The target was a Roadblock/LAMTOR2 domain-containing protein from unclassified Candidatus Altiarchaeales, possibly a single domain of it.

Target sequence: MRKSIDKRYIKGGKMLEKILADLNSVEGVTGSLITGKDGLVIAQRAPAGVDVDLASAMTATIFGTGDKAVKELKQGELVQEMIEGTAGKILVVAGKSVILMVMTDTKVNLGMIRREMMRCIKEIEESL

Starting minibinder sequence: SSSELRAIIKRLLKLAQESLERKAEDSDADDEDVERQRRRWKGFERLLEEAEEDEDEDRRAFVLSAILDALLRVVPDEVKKALKEEAQ

Structure prediction before any mutation:
């Protein structure tokens, strides 16, 4: 039973791959990553040349710092983060058990990508 | 200091990796899950290497503190307990 239950990640992985493929098709999106709050990679569609293991650890660090900040400053629970660099953006949306990270260029429509990420995180959690 | 933070992070990672390898010897261990966990710790090792390349001591110490906080959120409780026992 436990060994066949562990196949949940593989079955959910096909659904998650489709979610990430659709998300990466949005104009301006250059890569995406789903991790658990335990730091494990669940699914990824990162750009060529990106070290996924490093990106996952960075995502955990970004989430941890943001989560701590909202709690210590009495802003509740972390919902999302946006980090703007000169070459693109990193967006993070936190669900109950997962974290969705998206990398974008500088010209992505922020309203649209935030709405898409919020929709995706709901779908991701429903498939797990 | 940044050297103290680096040492703590390295020790936590070593303890986490040792804990993982002991669990991997269990006949019930899921090889794919074990490999995902190995990659997680490798990711933090890589992140530590990137942070250590920062020439600004204050920024380096801040980033290492953030890494340590993230690591403490994801390591198993037995790893944290093992680290505390070593400090006594």
């Amino acid at each position: 039973m436990r060994k066949s239950i562990d196949k949940r990640y593989i079955k959910g992985g096909k659904m998650l791959e489709k979610i990430l493929a659709d998300l990466n098709s949005v104009e301006g999106v250059t890569g995406s990553l789903i991790t658990g709050k335990d730091g494990l990679v669940i699914a990824q569609r990162a750009p060529a040349g990106v070290d996924v293991d490093l990106a996952s650890a960075m995502t955990a660090t970004i989430f941890g710092t943001g989560d701590k900040a909202v709690k210590e400053l009495k802003q509740g629970e972390l919902v999302q983060e946006m980090i703007e660099g000169t070459a693109g953006k990193i967006l993070v949306v936190a669900g109950k058990s997962v974290i969705l990270m998206v990398m974008t260029d500088t010209k992505v429509n922020l309203g649209m990508i935030r709405r898409e990420m919020m929709r995706c995180i709901k779908e991701i959690e429903e498939s797990l | 200091s940044s050297s103290e933070l680096r040492a703590i992070i390295k020790r936590l990672l070593k303890l986490a990796q040792e804990s993982l390898e002991r669990k991997a010897e269990d006949s019930d261990a899921d090889d794919e899950d074990v490999e995902r966990q190995r990659r997680r710790w490798k990711g933090f090792e890589r992140l530590l290497e990137e942070a250590e390349e920062d020439e600004d001591e204050d920024r380096r110490a801040f980033v290492l503190s953030a890494i340590l906080d993230a690591l403490l959120r994801v390591v198993p409780d037995e790893v944290k307990k093992a680290l505390k026992e070593e400090a006594q």

All structures and outcomes described here were computed with a structural model, so they are plausible predictions that no measurement has confirmed.

## Mutant 1: Q37H/R46K

The Q37H/R46K mutant was predicted to bind the target better than the starting design, and became the baseline. Both mutations lay in the binder's helix 2. H37 rested against target L40, as the glutamine had. K46 kept the arginine's salt bridge to target D51 and its contact with L54, while fitting against D51 and adding a bridge to D53. A lysine serving both carboxylates may explain the gain, though neither mutation was tried alone.

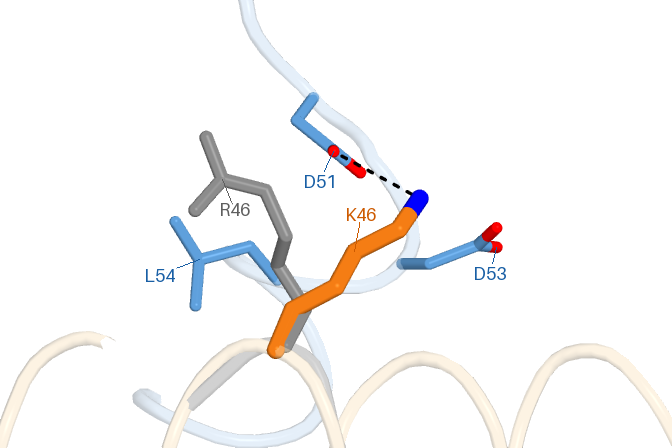
R46K beside target D51, D53 and L54, with the old side chain gray, the new one orange and the target's residues blue. Each close-up shows one of several predicted models, with close polar atoms joined by dashes; the text counts only contacts that most of the models share.

## Mutant 2: E50L

In silico, the E50L mutant's affinity was on par with the baseline's. The binder's E50, in helix 2, had leaned on target L54, whereas the leucine only grazed M58. Leucine suits such nonpolar neighbors, but apparently made too little contact to help. The baseline stayed.

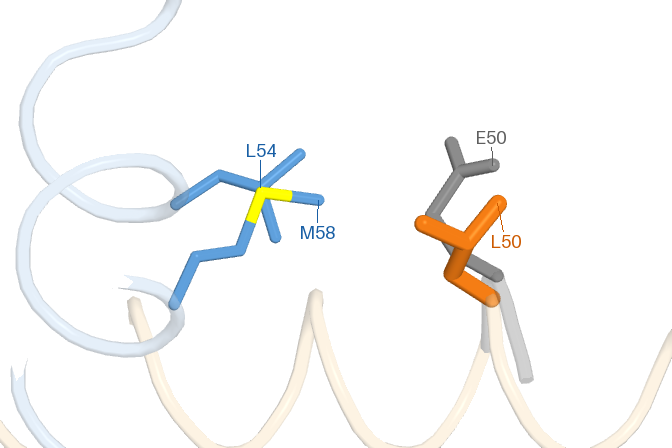
E50L with target L54 and M58.

## Mutant 3: D33V/R39V

The computed verdict on D33V/R39V was strongly detrimental. In helix 2, the binder's D33 had had no regular partner, and the valine found target I5 and I10. V39 still touched target D53 but could not form the arginine's salt bridge. Losing that charge plausibly outweighed the new hydrophobic contacts, although the two effects were not separated. Neither mutation was kept.

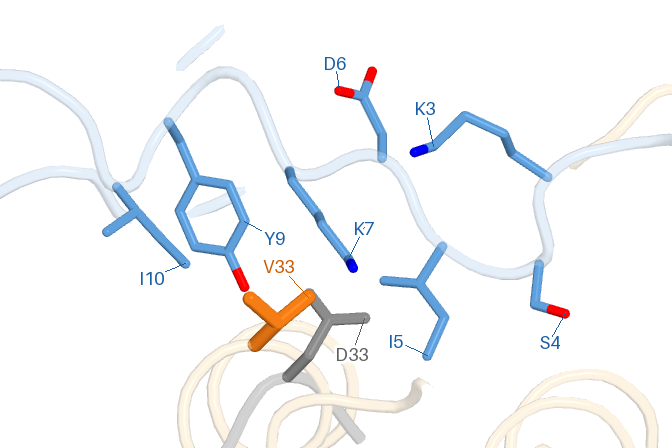
D33V beside the target's K3 to I10 stretch, including I5 and Y9.

## Mutant 4: L47F/E50L/V74I

The L47F/E50L/V74I mutant probably bound better, according to the model, and became the baseline. In helix 2, F47 covered target L54, A57 and M58 as the leucine had, and extended to T61. L50 brushed target L54 and M58, while I74, in helix 3, kept the valine's contact with target D38.

Nearby, the binder's R40 gained a salt bridge to target D38. Its R73 left target G64 and D67 and hydrogen-bonded instead to the backbone of K37 and A60. A larger ring on a mostly nonpolar patch is an attractive explanation, but the gain belonged to the combination.

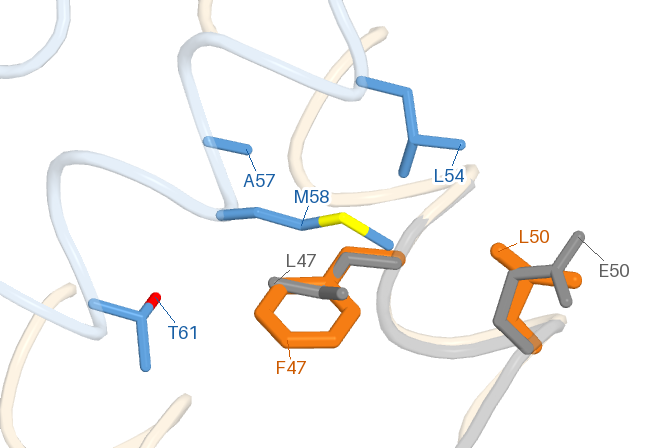
L47F and E50L with target L54, A57, M58 and T61.

## Mutant 5: S19D/S27G/D58E

Relative to the baseline, S19D/S27G/D58E gave an equivalent binder in the prediction. None of the original residues, in helix 1, a loop and helix 3 respectively, had held a lasting contact with the target. Afterward only the binder's D19 came near it, just reaching target R2. The mutations were not carried forward.

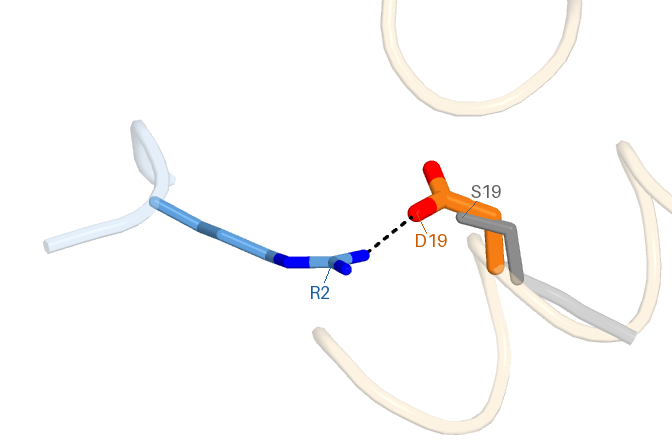
S19D with target R2.

## Mutant 6: D30Q/R39K

The modeled complex suggested that D30Q/R39K left binding essentially unchanged. The binder's loop residue 30 lost its contact with target I5, but its A29 took up I5, its D33 met I10, and its R36 hydrogen-bonded to the backbone of target V41. K39 lay against target D53 as the arginine had, and retaining a positive charge there may be why it was tolerated. The baseline stood.

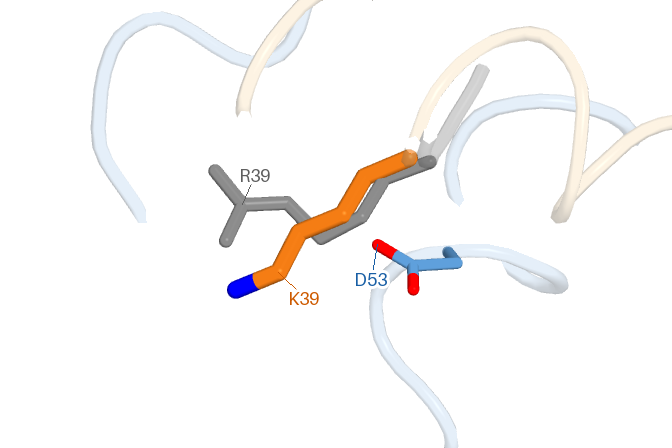
R39K with target D53.

## Mutant 7: S65A/A87V

The S65A/A87V mutant was predicted to be about as good a binder as the baseline. These positions, in the binder's helices 3 and 4, did not engage the target consistently with either the old or the new side chains. Both mutations were set aside.

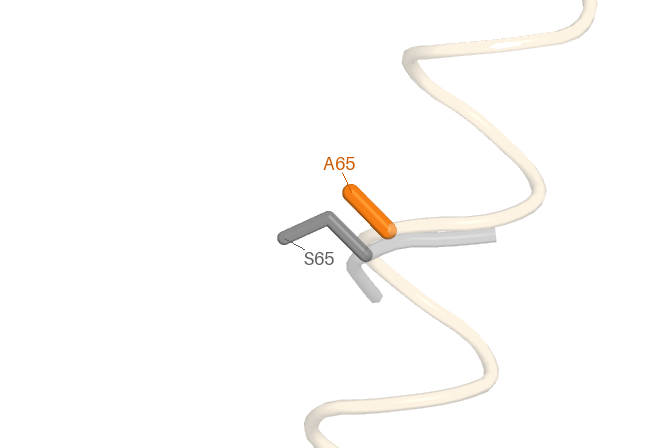
S65A, with no target residue close enough to be drawn.

## Mutant 8: D28E/A29L/S65A

The computed affinity of D28E/A29L/S65A roughly matched the baseline's. The binder's loop residue D28 had touched target R2, but the glutamate did not, and positions 29 and 65 remained without partners. The binder's R36 also lost a contact with target Y9. These contacts with the target's N-terminal segment seemed dispensable, and the baseline was retained.

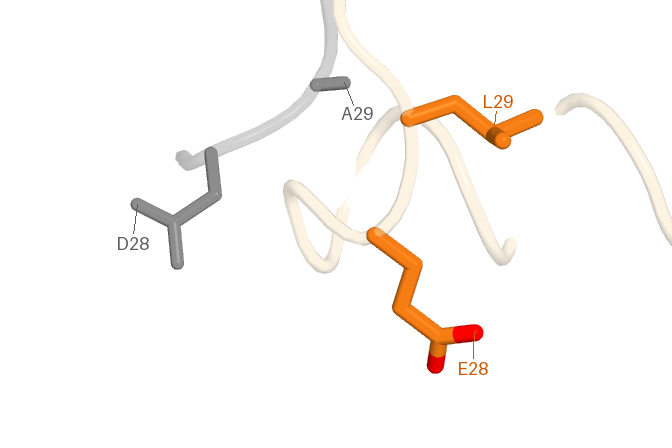
D28E and A29L, with the old binder laid onto the new pose and no target residue close enough to be drawn.

## Mutant 9: R40H

The prediction for R40H came out detrimental. In helix 2, the binder's R40 had lain along target G39 and L40, hydrogen-bonded to the backbone of D38 and formed a salt bridge with its side chain. Histidine preserved all of this except the bridge, and the binder's R36 slipped off target Y9. A short, mostly neutral side chain was presumably a poor substitute beside the aspartate, and the arginine stayed.

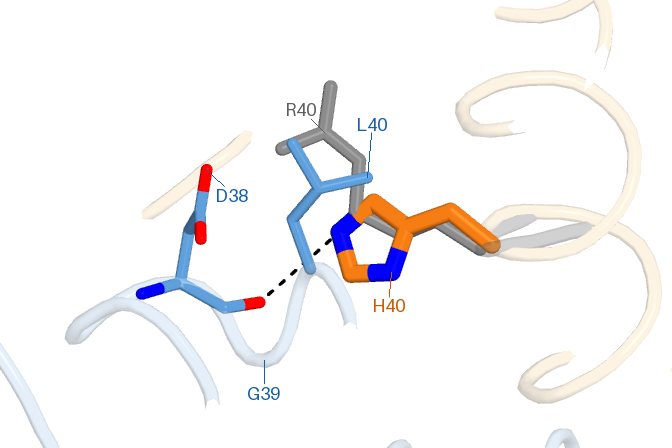
R40H with target D38, G39 and L40.

## Mutant 10: F62A

The F62A mutant was expected to bind better than the baseline. Neither phenylalanine nor alanine at this position in the binder's helix 3 made a persistent contact with the target, so the contacts did not explain the gain. An effect on how the binder's own helices settled is conceivable, but speculative. This mutant became the baseline.

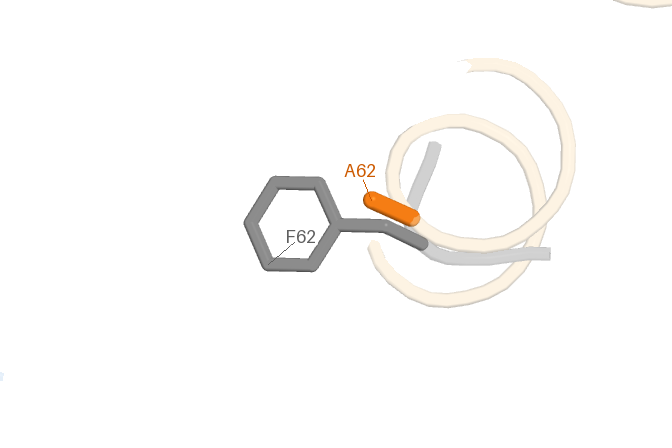
F62A, with no target residue close enough to be drawn.

## Mutant 11: F47T

Relative to the baseline, F47T made a poorer binder in the model. The binder's F47 had spanned target L54, A57, M58 and T61, whereas threonine only skimmed L54, A57 and M58. The binder's L50 also replaced its K46 against target L54. This single mutation suggested that the patch needed more nonpolar bulk than a small polar residue could supply. F47 was retained.

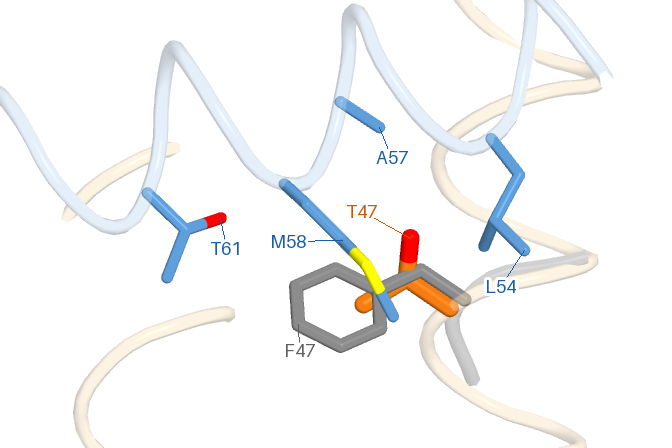
F47T with target L54, A57, M58 and T61.

## Mutant 12: R39F/R40N/F44K

Modeling suggested that R39F/R40N/F44K greatly loosened binding, and the mutant was dropped. It could not be placed reliably on the target, so no new contacts could be read. The mutations removed the binder's arginines that had paired with target D53 and D38, and put a charge where its F44 had covered target A57. Any of these helix 2 changes could have contributed.

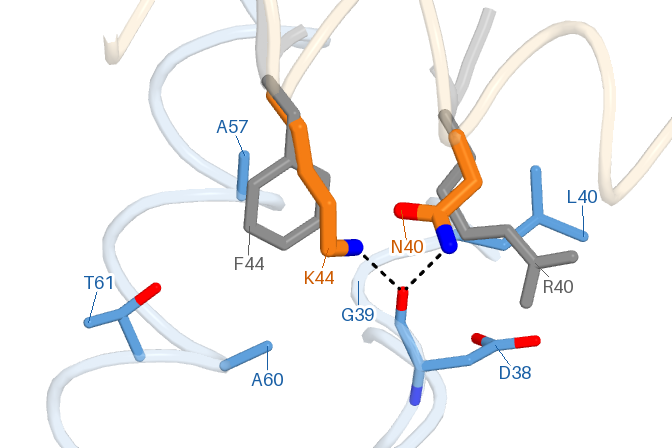
R40N and F44K with target D38, G39, L40, A57, A60 and T61.

## Mutant 13: K46E/A70D

The K46E/A70D mutant was predicted to be a much worse binder than the baseline. The binder's K46 had bridged target D51 and D53. Glutamate still touched L54, but lost the bridges and brought a negative charge close to D51.

In helix 3, D70 kept the alanine's contact with target T61 and added hydrogen bonds to its side chain and backbone. The binder shifted on the target, however, and its R73 lost the bond to target A60. Repulsion at position 46 was a likely contributor, though burying an aspartate at 70 may also have been costly. Neither mutation was kept.

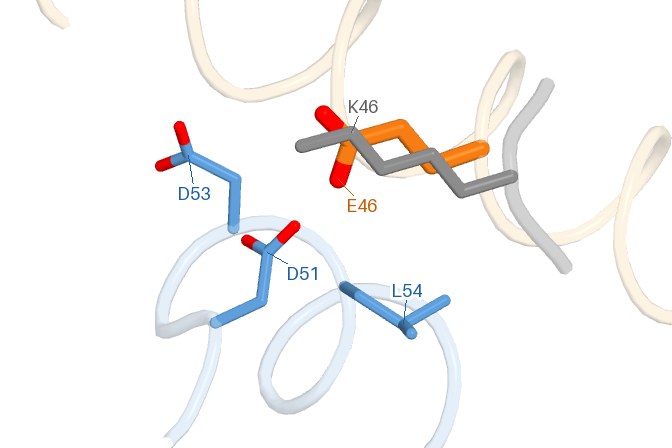
K46E with target D51, D53 and L54.

## Mutant 14: R40Y

In silico, the R40Y mutant's affinity fell far below the baseline's. Like histidine, tyrosine kept the hydrogen bond to the backbone of target D38 and the contacts with G39 and L40, but made no salt bridge. The binder's K46 also came away from target L54. Both replacements pointed to a need for positive charge here, and the bulkier ring may have accounted for tyrosine's larger penalty. The baseline stayed.

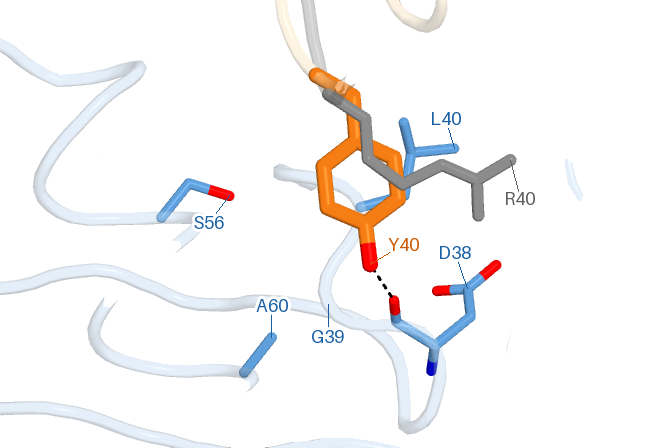
R40Y with target D38, G39, L40, S56 and A60.

## Mutant 15: F47L/R73L

The computed effect of F47L/R73L was detrimental. Back at binder position 47, leucine covered target L54, A57 and M58 but fell short of T61. In helix 3, the binder's R73 had hydrogen-bonded to the backbone of target K37 and A60 and rested against F63. Leucine, with no side-chain donor, lost its hold on the target altogether. Either loss could have mattered, and both mutations were discarded.

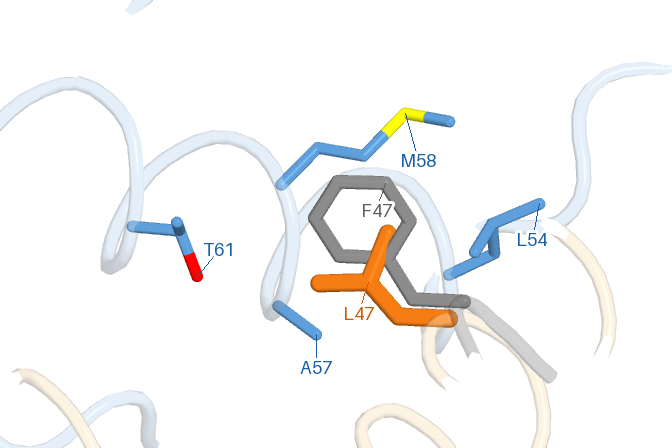
F47L with target L54, A57, M58 and T61.

## Mutant 16: F47L/R73V/I74V

The F47L/R73V/I74V mutant probably bound worse than the baseline, by the model's account. The binder's L47 again missed target T61, and V73 merely brushed target K37, without the arginine's hydrogen bonds. V74 still touched target D38, but the binder's R40 lost its salt bridge there. That bridge had first appeared in the mutant that introduced I74, hinting that isoleucine helped support it, though other mutations were involved both times. The baseline was unchanged.

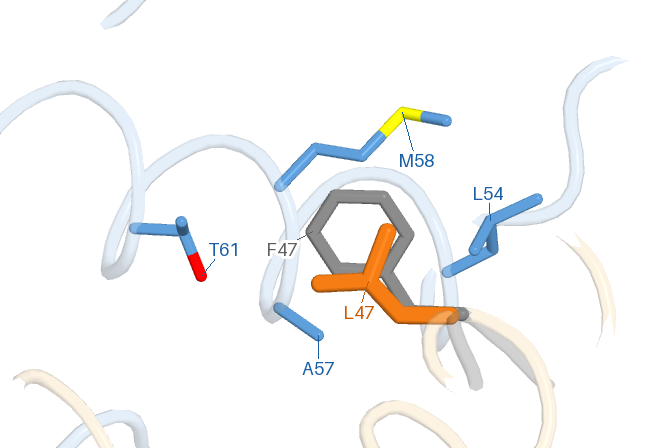
F47L with target L54, A57, M58 and T61.

## Mutant 17: R36E/D69Y

Relative to the baseline, R36E/D69Y yielded a poorer predicted binder. In helix 2, the binder's R36 had lightly touched target L40 and V41, and glutamate only grazed L40. In helix 3, Y69 lay against target G64 and K68 but gave up the aspartate's salt bridge to K68. The binder's K46 also lost its bridge to target D53, while its L50 settled against L54. The added nonpolar contact apparently did not repay the lost charge pairs, and the mutant was not kept.

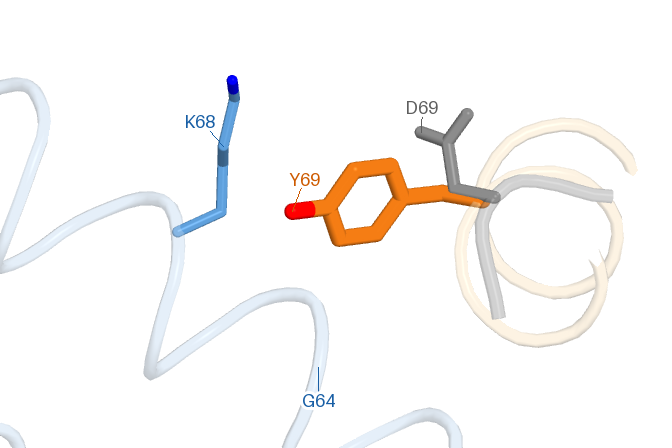
D69Y with target G64 and K68.

## Mutant 18: H37D/F44M/I74L

The modeled complex suggested that H37D/F44M/I74L loosened binding sharply. The binder's D37 retained only a faint contact with target L40, where histidine had sat snugly. M44 and L74 kept their predecessors' partners, target A57 and D38, but the binder's R40 again lost its bridge to D38. An extra carboxylate near this acidic loop may have hurt, as may the altered side-chain shapes. The baseline remained.

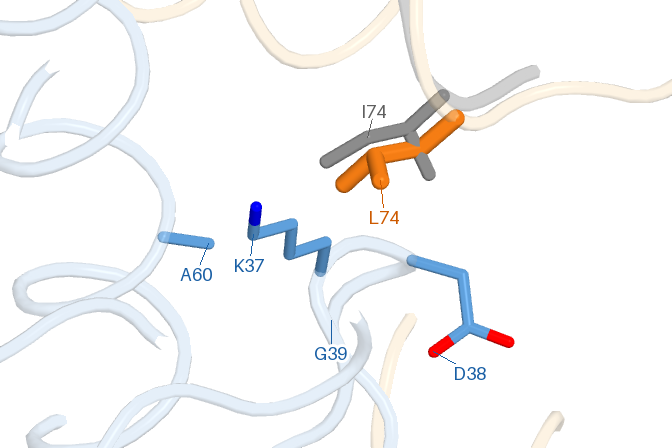
I74L with target K37, D38, G39 and A60.

## Mutant 19: R36W/R39F/R40A

The R36W/R39F/R40A mutant was predicted to be a far worse binder than the baseline, and was discarded. The model found no dependable placement for it. The binder's helix 2 had lost R36, which had skimmed target L40 and V41, along with the arginines paired with target D53 and D38. As in mutant 12, replacing both R39 and R40 coincided with loss of a defined binding mode, though again alongside another mutation.

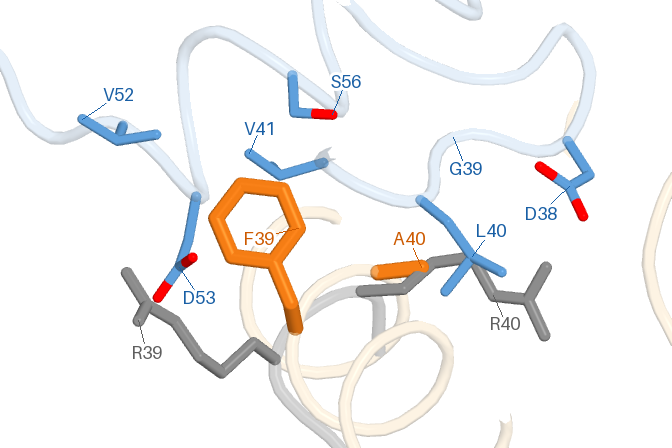
R39F and R40A, laid onto the earlier design's pose, with target D38, G39, L40, V41, V52, D53 and S56.

## The final design and the target's preferences

The best design was mutant 10, which carried Q37H/R46K/L47F/E50L/F62A/V74I relative to the start. It was predicted to bind far better than the starting design, with a confidently modeled interface.

Final sequence: SSSELRAIIKRLLKLAQESLERKAEDSDADDEDVERHRRRWKGFEKFLELAEEDEDEDRRAAVLSAILDALLRIVPDEVKKALKEEAQ

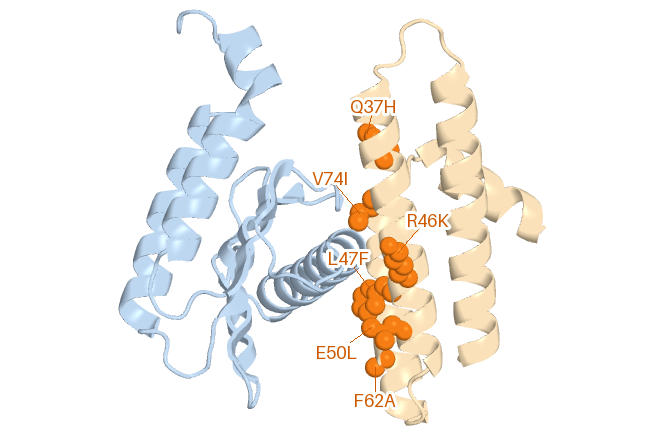
The final complex, with the target pale blue, the binder pale orange and the side chains that differ from the start shown as orange spheres.

The predictions favored positive side chains on the binder's helix 2 facing the target's aspartates: arginine at 40 for D38, arginine or possibly lysine at 39 for D53, and lysine at 46 for D51 and D53. Beside these, they favored a large hydrophobic residue at 47, with phenylalanine covering target L54, A57, M58 and T61. The binder's F44 against target A57 and H37 against target L40 completed this face. Single mutations supported R40 and F47, while the other assignments were inferred from combinations.

On the binder's helix 3, the favored arrangement had R73 donating hydrogen bonds to the target backbone, D69 paired with target K68, a small A70 against target T61, and I74 against target D38. Alanine was preferred to phenylalanine at binder position 62, for reasons the contacts did not reveal. Position 50 accepted glutamate or leucine, and the changes tried at 19, 27 to 30, 58, 65 and 87 made little difference.

The predictions argued against removing or reversing the positive charges facing the target's aspartates, putting a small polar residue at binder position 47, and trading salt bridges or backbone hydrogen bonds for extra hydrophobic contact.